Our starting design is a nanobody of 124 residues, set against ferrous iron transport protein A from Alphaproteobacteria.

The target sequence: MKLHELLPGRVARVRGVDPASTELEAKLREVGFSEGDEVEMLTRGPFGGRTLAVRLNRTIIALRAPEAALVEVEPV

The starting nanobody: QVQLVESGGGLVQAGDSLTLSCAASGRTFSIGAMGWFRQHPGKEREFVASIIFDDGSTYYADSVKGRFTISRDDVKNMVYLQMNSLKPEDTAVYYCAANDVGIVTARPGSWDYWGQGTQVTVSS

Predicted starting complex, target first:
């Protein structure tokens, strides 16, 4: 499933980052999206979840839904 | 291809307020998020506040919640940091930062563009 599909309060494990945009993939990996890491969905932004806040590696990361859709995850 | 210029720093007393400004120029249409970091003497830069341009969502470090407010003037490509109830612990060089992808993170290395910084000194 994609990261943006994860419901608030759920935890998933990163399976990969979509390589369709090399630059965007590199940025997502730089902020900490690595295969095997756990990500927790915390909350969505005010406009129907166009922005997501997640916990990754003990830090909070916020990103837009289109960028989150590039992160493949597996529910734990 | 994006330049950031901070202004508004200075010397103030504990309990005072101060507003920092960050002007963005260049290819500003590509900016997805802007924010503020600060660097205390002898320490690494730490996250202060940020705004995602897509939906205006704001994020704050716990140490500044309730005292600092980030806001945006998208017509002027300006981001502001209103700092209230300043403490000596807020003394730092404040940096404006931006990235193209609209990601907020506390990791300075994940931000694409940086200003040169503005000094804020809060005396007790």

Residues are numbered sequentially along each chain, not by an antibody scheme. Every structure and binding outcome here is a computer prediction, not a measurement.

The nanobody holds on with two loops. In CDR2, Ile52 and Tyr59 rest on the target's Ala62, Asp54 forms a salt bridge with its Arg50 and lies against Arg64, and Asp55 touches Phe47 and hydrogen-bonds to Thr51. In CDR3, Val104 pairs backbone to backbone with Ala62, on a target strand. Val101 leans on Leu24 and Lys27 of a target helix, and that lysine also bonds to the binder's Ser110 and Asp112.

At each step, a script makes replacements in the running best, and we compare the result with it.

## Step 1: Positions 102, 103 and 104

We begin in CDR3 with Gly102 to Ala, Ile103 to Val and Val104 to Leu. The combination is predicted to be harmful. Originally, Gly102 and Ile103 only graze the target, while Val104 supplies the backbone pairing with Ala62. The variant cannot be placed on the target with confidence, so we have no new contacts to read and cannot single out a cause.

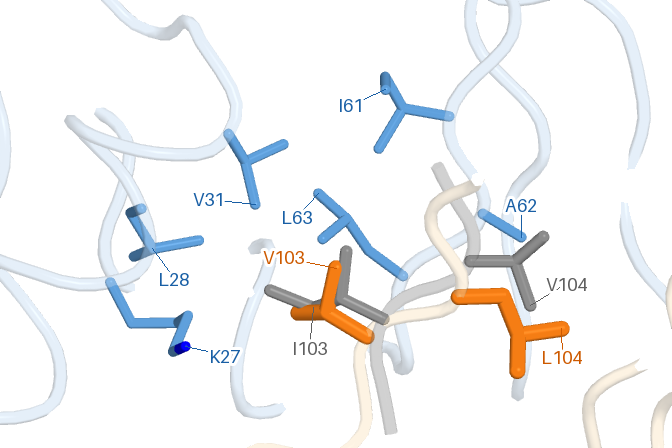
Ile103 to Val and Val104 to Leu near the target's Leu28, Val31 and Ala62, with old side chains gray, new ones orange and target residues blue. Only one of the repeated predictions is pictured each time, with dashes for its possible hydrogen bonds; the text counts only contacts that most of the models share.

## Step 2: Positions 52 and 59

Moving to CDR2, Ile52 to Tyr with Tyr59 to Leu is predicted to destabilize the complex. Both original side chains lie against the target's Ala62, and no reliable arrangement emerges once they change. A tyrosine ring may fit poorly where isoleucine sat, but it is not tested alone.

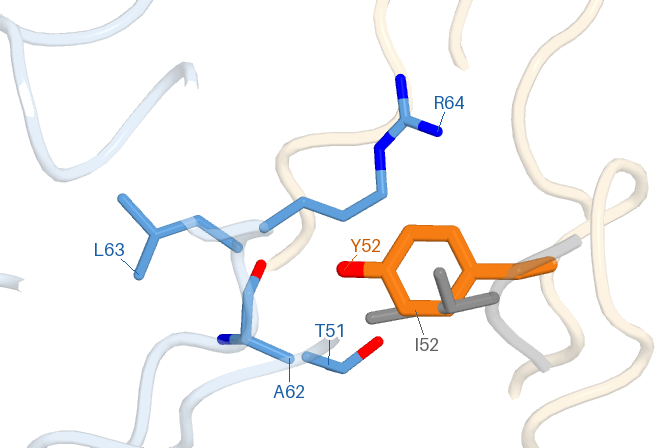
Ile52 to Tyr, with the target's Thr51, Ala62, Leu63 and Arg64.

## Step 3: Positions 54, 110 and 111

Next come Asp54 to Arg, Ser110 to Trp and Trp111 to Gln, which are predicted to be very harmful. The binding geometry becomes uncertain. Asp54 had paired with the target's Arg50 beside Arg64, so an arginine here plausibly meets repulsion. Tryptophan may also crowd the spot where Ser110 bonds to Lys27. We still have the starting design as our running best.

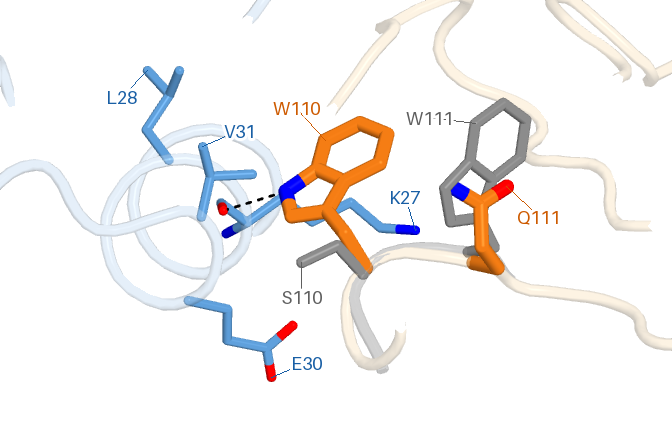
Ser110 to Trp and Trp111 to Gln, beside the target's Lys27, Glu30 and Val31.

## Step 4: Positions 100, 101 and 104

Now take Asp100 to Arg, Val101 to Phe and Val104 to Thr. Together they are predicted to stabilize the complex greatly, and this becomes the running best.

Asp100 had no lasting contact, whereas arginine forms a salt bridge with the target's Glu23. Phe101 covers Leu24 and Lys27, as valine did, and extends to Glu23. Thr104 keeps the pairing with Ala62. Over in CDR2, Ser57 gains a hydrogen bond to the target's Thr51. A complementary charge and a broader nonpolar face both seem to suit the helix, though the credit belongs to the set.

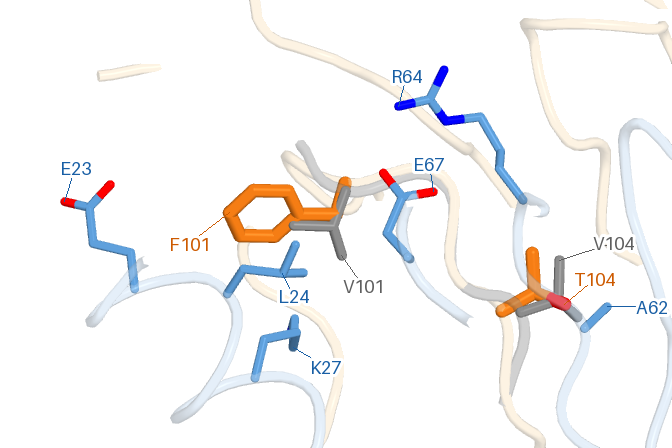
Val101 to Phe and Val104 to Thr, with the target's Glu23, Leu24, Lys27 and Ala62.

## Step 5: Positions 103, 107 and 109

With Ile103 to Met, Arg107 to Tyr and Gly109 to His, the change is predicted to be strongly harmful. Methionine touches more of the target than isoleucine, adding Lys27, Leu28 and Leu63 to Val31 and Glu67. But Tyr107 trades a hydrogen bond to the backbone of Val31 for contact with Thr59, and the binder's Asp54 loses its bridge to Arg50. His109, like glycine, only brushes Glu30. The lost polar bonds may outweigh the extra packing.

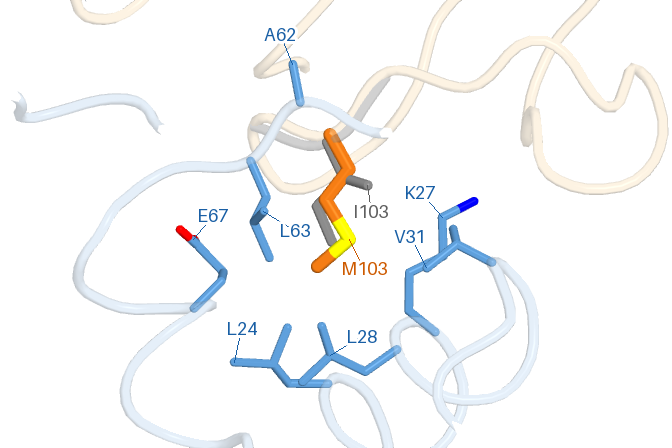
Ile103 to Met among the target's Lys27, Leu28, Val31, Leu63 and Glu67.

## Step 6: Positions 54, 106 and 112

Asp54 to Glu, Ala106 to Gly and Asp112 to Asn are predicted to destabilize the complex substantially. In the running best, Asp54 bridges the target's Arg50 and Arg64, while the longer glutamate holds only Arg64. Asn112 removes a like charge near Glu30, but reduces the salt bridge with Lys27 to a hydrogen bond. Position 106 stays marginal. Weaker charge pairing is a reasonable explanation, however conservative these replacements look.

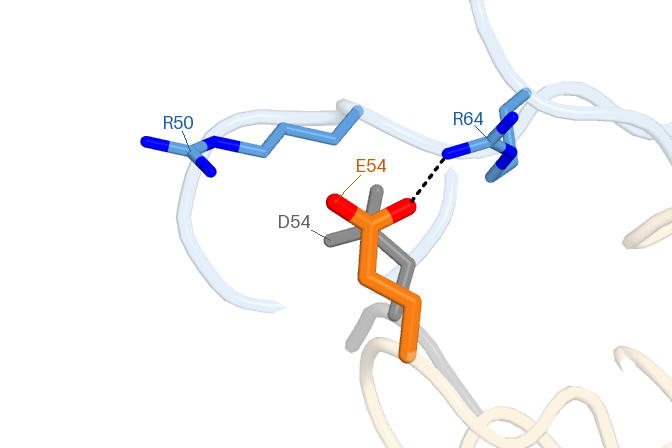
Asp54 to Glu, with the target's Arg50 and Arg64.

## Step 7: Positions 52, 109 and 110

Here we have Ile52 to Asn, Gly109 to Ala and Ser110 to Glu, a set predicted to be very harmful. No dependable placement comes back, so we reason from the old contacts. Asparagine puts a polar group where Ile52 packed against the target's Thr51, Ala62 and Leu63. Glutamate brings negative charge toward Glu30, whose backbone had bonded to Ser110. Either could be costly.

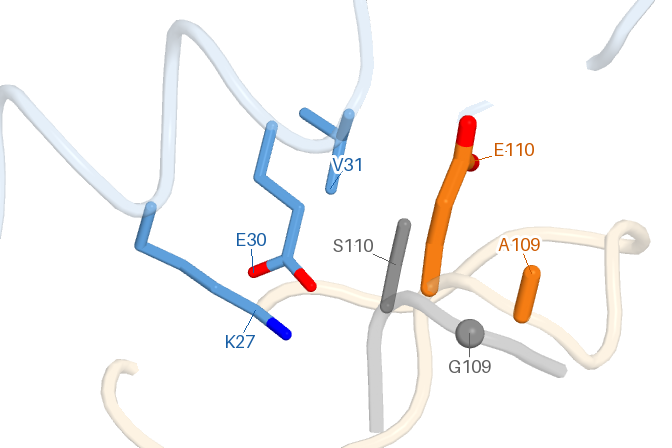
Ser110 to Glu and Gly109 to Ala, near the target's Lys27, Glu30 and Val31.

## Step 8: Positions 54 and 103

The pair Asp54 to Gln and Ile103 to Leu is predicted to destabilize the complex severely. Its orientation on the target is unresolved. Neutral glutamine cannot make aspartate's salt bridges to Arg50 and Arg64, and leucine branches differently from the isoleucine that rested on Val31 and Glu67. We cannot separate the two effects.

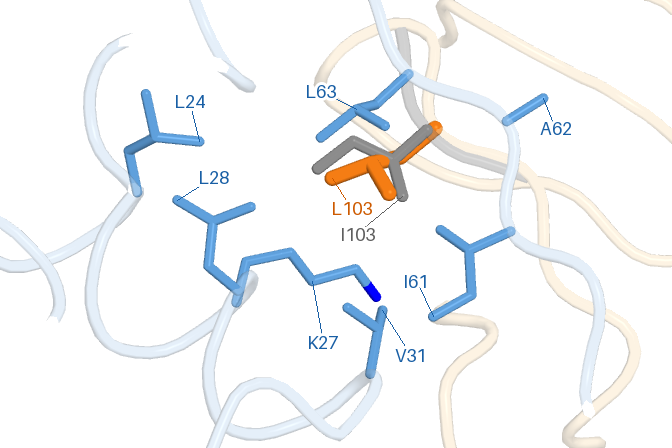
Ile103 to Leu, with the target's Leu28, Val31, Ile61 and Leu63.

## Step 9: Positions 57 and 110

Ser57 to Thr, along with Ser110 to Arg, is predicted to be markedly harmful. Thr57 touches the target's Thr51 without serine's hydrogen bond. Arg110 keeps the bonds to Lys27 and Glu30 and adds packing on Glu30, but no salt bridge. The binder's Arg107 swaps its bond to Val31 for bonds to the target's Asn57 and Thr59, and CDR2 loses some packing. With gains as well as losses, the contacts do not fully explain so large a drop.

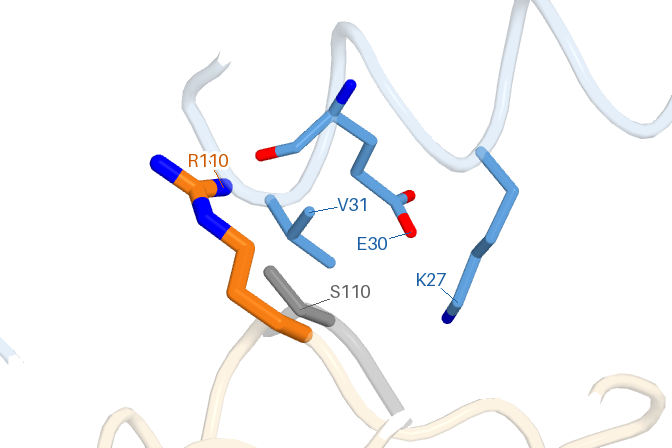
Ser110 to Arg beside the target's Lys27, Glu30 and Val31.

## Step 10: Positions 55 and 104

What about Asp55 to Gly and Thr104 to Ile? They are predicted to destabilize the complex. Glycine gives up aspartate's packing on the target's Phe47 and Thr51, as well as the hydrogen bond to Thr51. Ile104 retains the backbone pairing with Ala62. The visible loss is at position 55, making it the likelier cause, and we stay with the design from step 4.

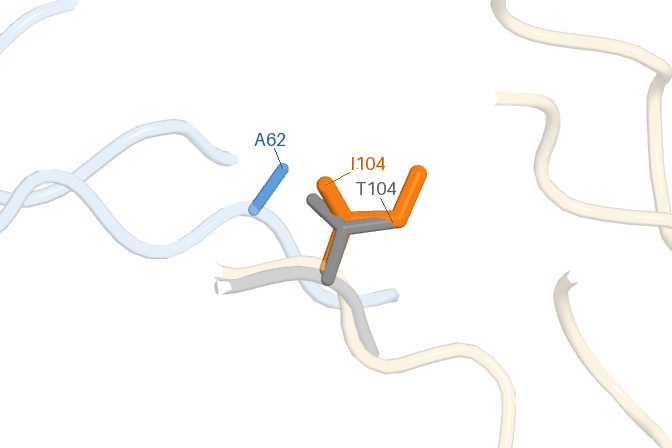
Thr104 to Ile opposite the target's Ala62.

## Step 11: Positions 102, 106 and 111

This time the replacements are Gly102 to Ala, Ala106 to Asn and Trp111 to Tyr. They are predicted to be helpful, and we carry all three forward.

Ala102 packs on the target's Arg64, where glycine made a backbone bond. Position 106, previously marginal, now touches Thr59 and Ile60 and hydrogen-bonds to the Ile60 backbone. Its neighbor Thr105 settles onto the target's Val31, Thr59 and Ile61, while Tyr111 remains peripheral. A longer grip along the strand probably compensates for some packing lost in CDR2. Notice that Ala102 also appeared in step 1: a losing set does not condemn each member.

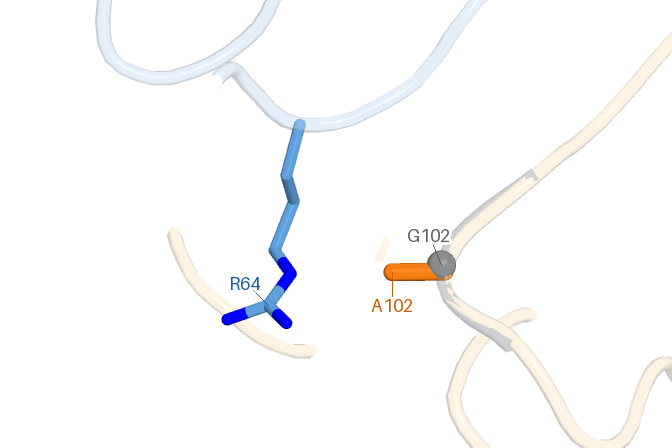
Gly102 to Ala next to the target's Arg64.

## Step 12: Position 111

On its own, Tyr111 to Trp is predicted to be harmless, leaving the outcome about the same. Either ring only skims the target's Lys27. Elsewhere, Ser110 gains a bond to the Glu30 backbone and Thr105 leaves the target's Thr59. Tyrosine stays in the running best, though step 11 probably owed its gain to the other replacements.

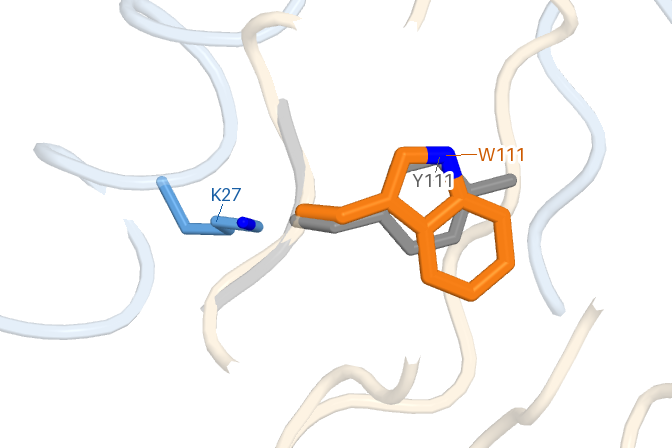
Tyr111 to Trp near the target's Lys27.

## Step 13: Position 106

Asn106 to Thr is predicted to stabilize the complex, giving us a new running best. Here we can credit a single replacement. Threonine preserves the hydrogen bonds and packing at the target's Ile60 but lets go of Thr59, and Thr105 also loses contact with the strand. On the helix, Ile103 gains Leu28 and Ser110 engages Glu30. Threonine's branched shape favors extended backbones, which may help seat the loop.

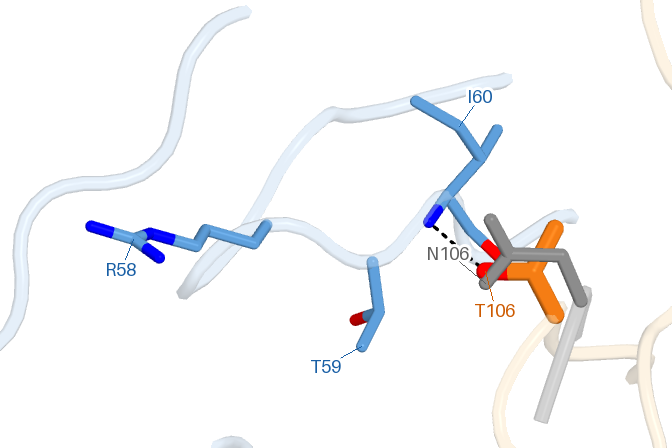
Asn106 to Thr alongside the target's Arg58, Thr59 and Ile60.

## Step 14: Positions 101 and 105

Then Phe101 to Trp and Thr105 to Phe are predicted to be highly harmful. Tryptophan touches the same target residues as before, Glu23, Leu24 and Lys27, and Phe105 adds Ile61 to its contact with Val31. Meanwhile, Ile103 comes away from Leu28 and Val31, and Ser110 from Val31. The larger rings may be propping their neighbors off the helix.

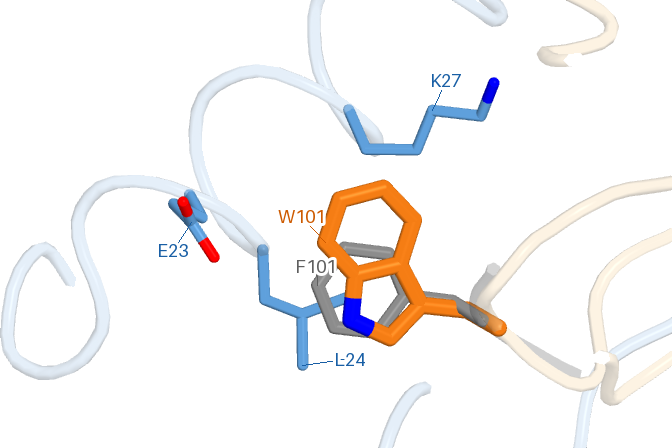
Phe101 to Trp against the target's Glu23, Leu24 and Lys27.

## Step 15: Positions 59 and 111

Combining Tyr59 to Ile with Tyr111 to Trp is predicted to be helpful, and both enter the running best. Tyrosine was resting on the target's Ile60, whereas isoleucine covers Ile60 and Ala62, a good nonpolar match. The binder's Asn99 gains packing on Lys27, and Thr104 adds a hydrogen bond to the Ala62 backbone. Trp111 is still peripheral and made little difference alone in step 12, so Ile59 is the probable source of the gain.

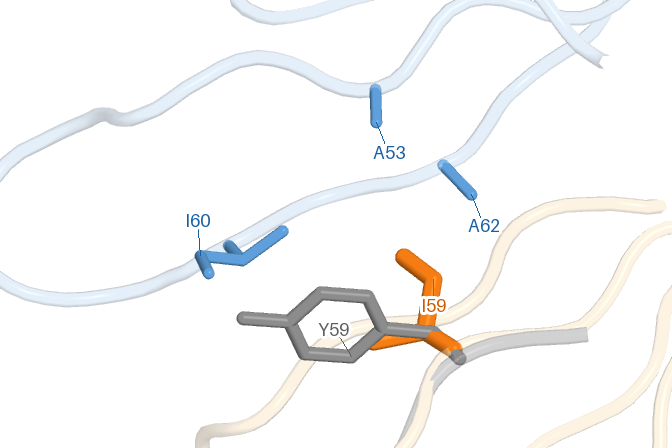
Tyr59 to Ile, with the target's Ala53, Ile60 and Ala62.

## Step 16: Positions 102 and 109

For Ala102 to Val and Gly109 to Leu, the change is predicted to destabilize the complex. Valine packs on the target's Arg64 just as alanine did, and leucine hardly reaches Glu30. The contacts do not explain this result. Losing glycine's flexibility might strain the loop, which would also fit steps 5 and 7.

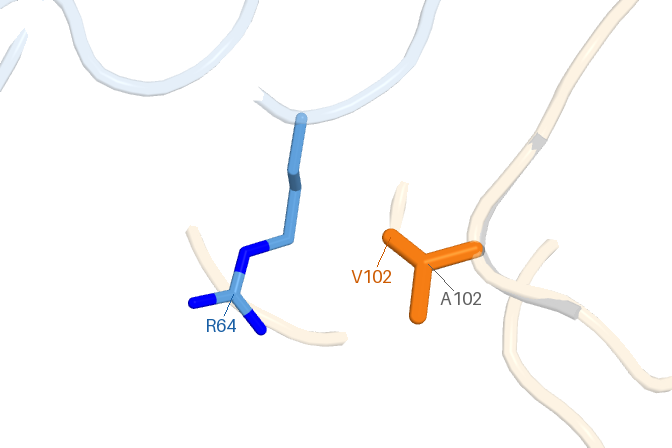
Ala102 to Val beside the target's Arg64.

## Step 17: Positions 99, 103 and 105

Asn99 to Gln, Ile103 to Tyr and Thr105 to Gly are predicted to be seriously harmful. All three positions faced the target helix: Asn99 bonded to Lys27, Ile103 rested on Leu28 and Val31, and Thr105 on Val31. The variant has no trustworthy bound position. Adding a ring and deleting a nearby side chain may spoil a close fit.

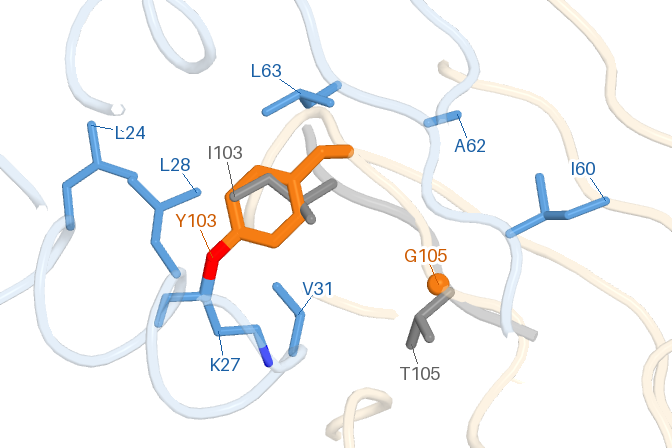
Ile103 to Tyr and Thr105 to Gly, with the target's Leu28, Val31 and Ile60.

## Step 18: Positions 100, 103 and 110

Now consider Arg100 to Tyr, Ile103 to Met and Ser110 to Leu, which are predicted to destabilize the complex sharply. Tyrosine forfeits the salt bridge to the target's Glu23 and finds no steady partner. Leu110 keeps its packing and its backbone bond to Lys27, but lacks serine's hydrogen bond to the Glu30 backbone. Asn99 and Thr104 also lose their recent gains. Met103 adds contact with Leu63, yet, as in step 5, wider packing apparently cannot repay lost polar bonds.

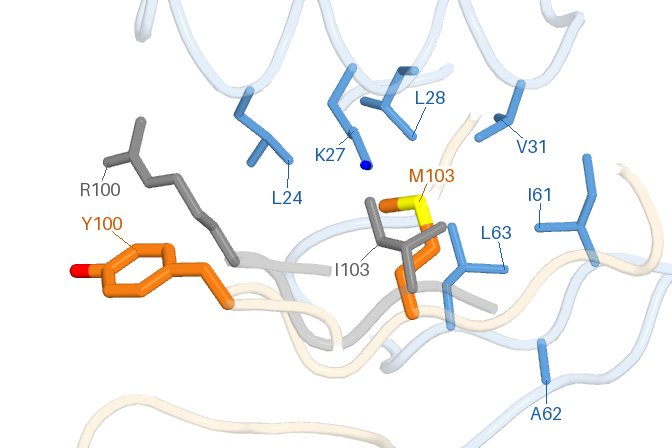
Ile103 to Met and Arg100 to Tyr, with the target's Leu24, Lys27, Leu28, Val31 and Leu63.

## What this target wants

The best design overall comes from step 15: QVQLVESGGGLVQAGDSLTLSCAASGRTFSIGAMGWFRQHPGKEREFVASIIFDDGSTIYADSVKGRFTISRDDVKNMVYLQMNSLKPEDTAVYYCAANRFAITTTRPGSWDYWGQGTQVTVSS

It differs from the start by Tyr59 to Ile, Asp100 to Arg, Val101 to Phe, Gly102 to Ala, Val104 to Thr and Ala106 to Thr. Its complex is predicted to be far more stable, with a confidently modelled interface.

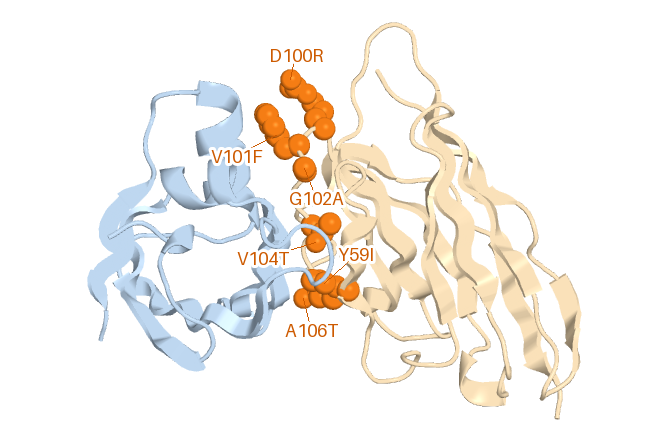
The whole final complex, with the target pale blue, the binder pale orange and the side chains that differ from the start as orange spheres.

Along the target's strand, the predictions favor compact side chains: Thr104 and Thr106 to hydrogen-bond with the backbone of Ala62 and Ile60, Ile59 to cover those residues, and Ala102 against Arg64. On the helix, they favor nonpolar Phe101 over Leu24 and Lys27, and Ile103 on Leu28 and Val31, with Thr105 alongside and a small, polar Ser110 bonding to Lys27 and Glu30.

Around that core, they favor matched charges: the binder's Arg100 with Glu23, Asp112 with Lys27, and Asp54 with Arg64, plus a hydrogen bond from Asp55 to Thr51. Position 111 accepts either tyrosine or tryptophan.

The predictions discourage giving up those charge pairs, adding bulk against the helix beyond Phe101, and trading polar bonds for more packing. Every variant that replaces Ile52, Asp54, Ile103, Gly109 or Ser110 fares worse, although each carries other replacements too, so these positions are best treated with caution.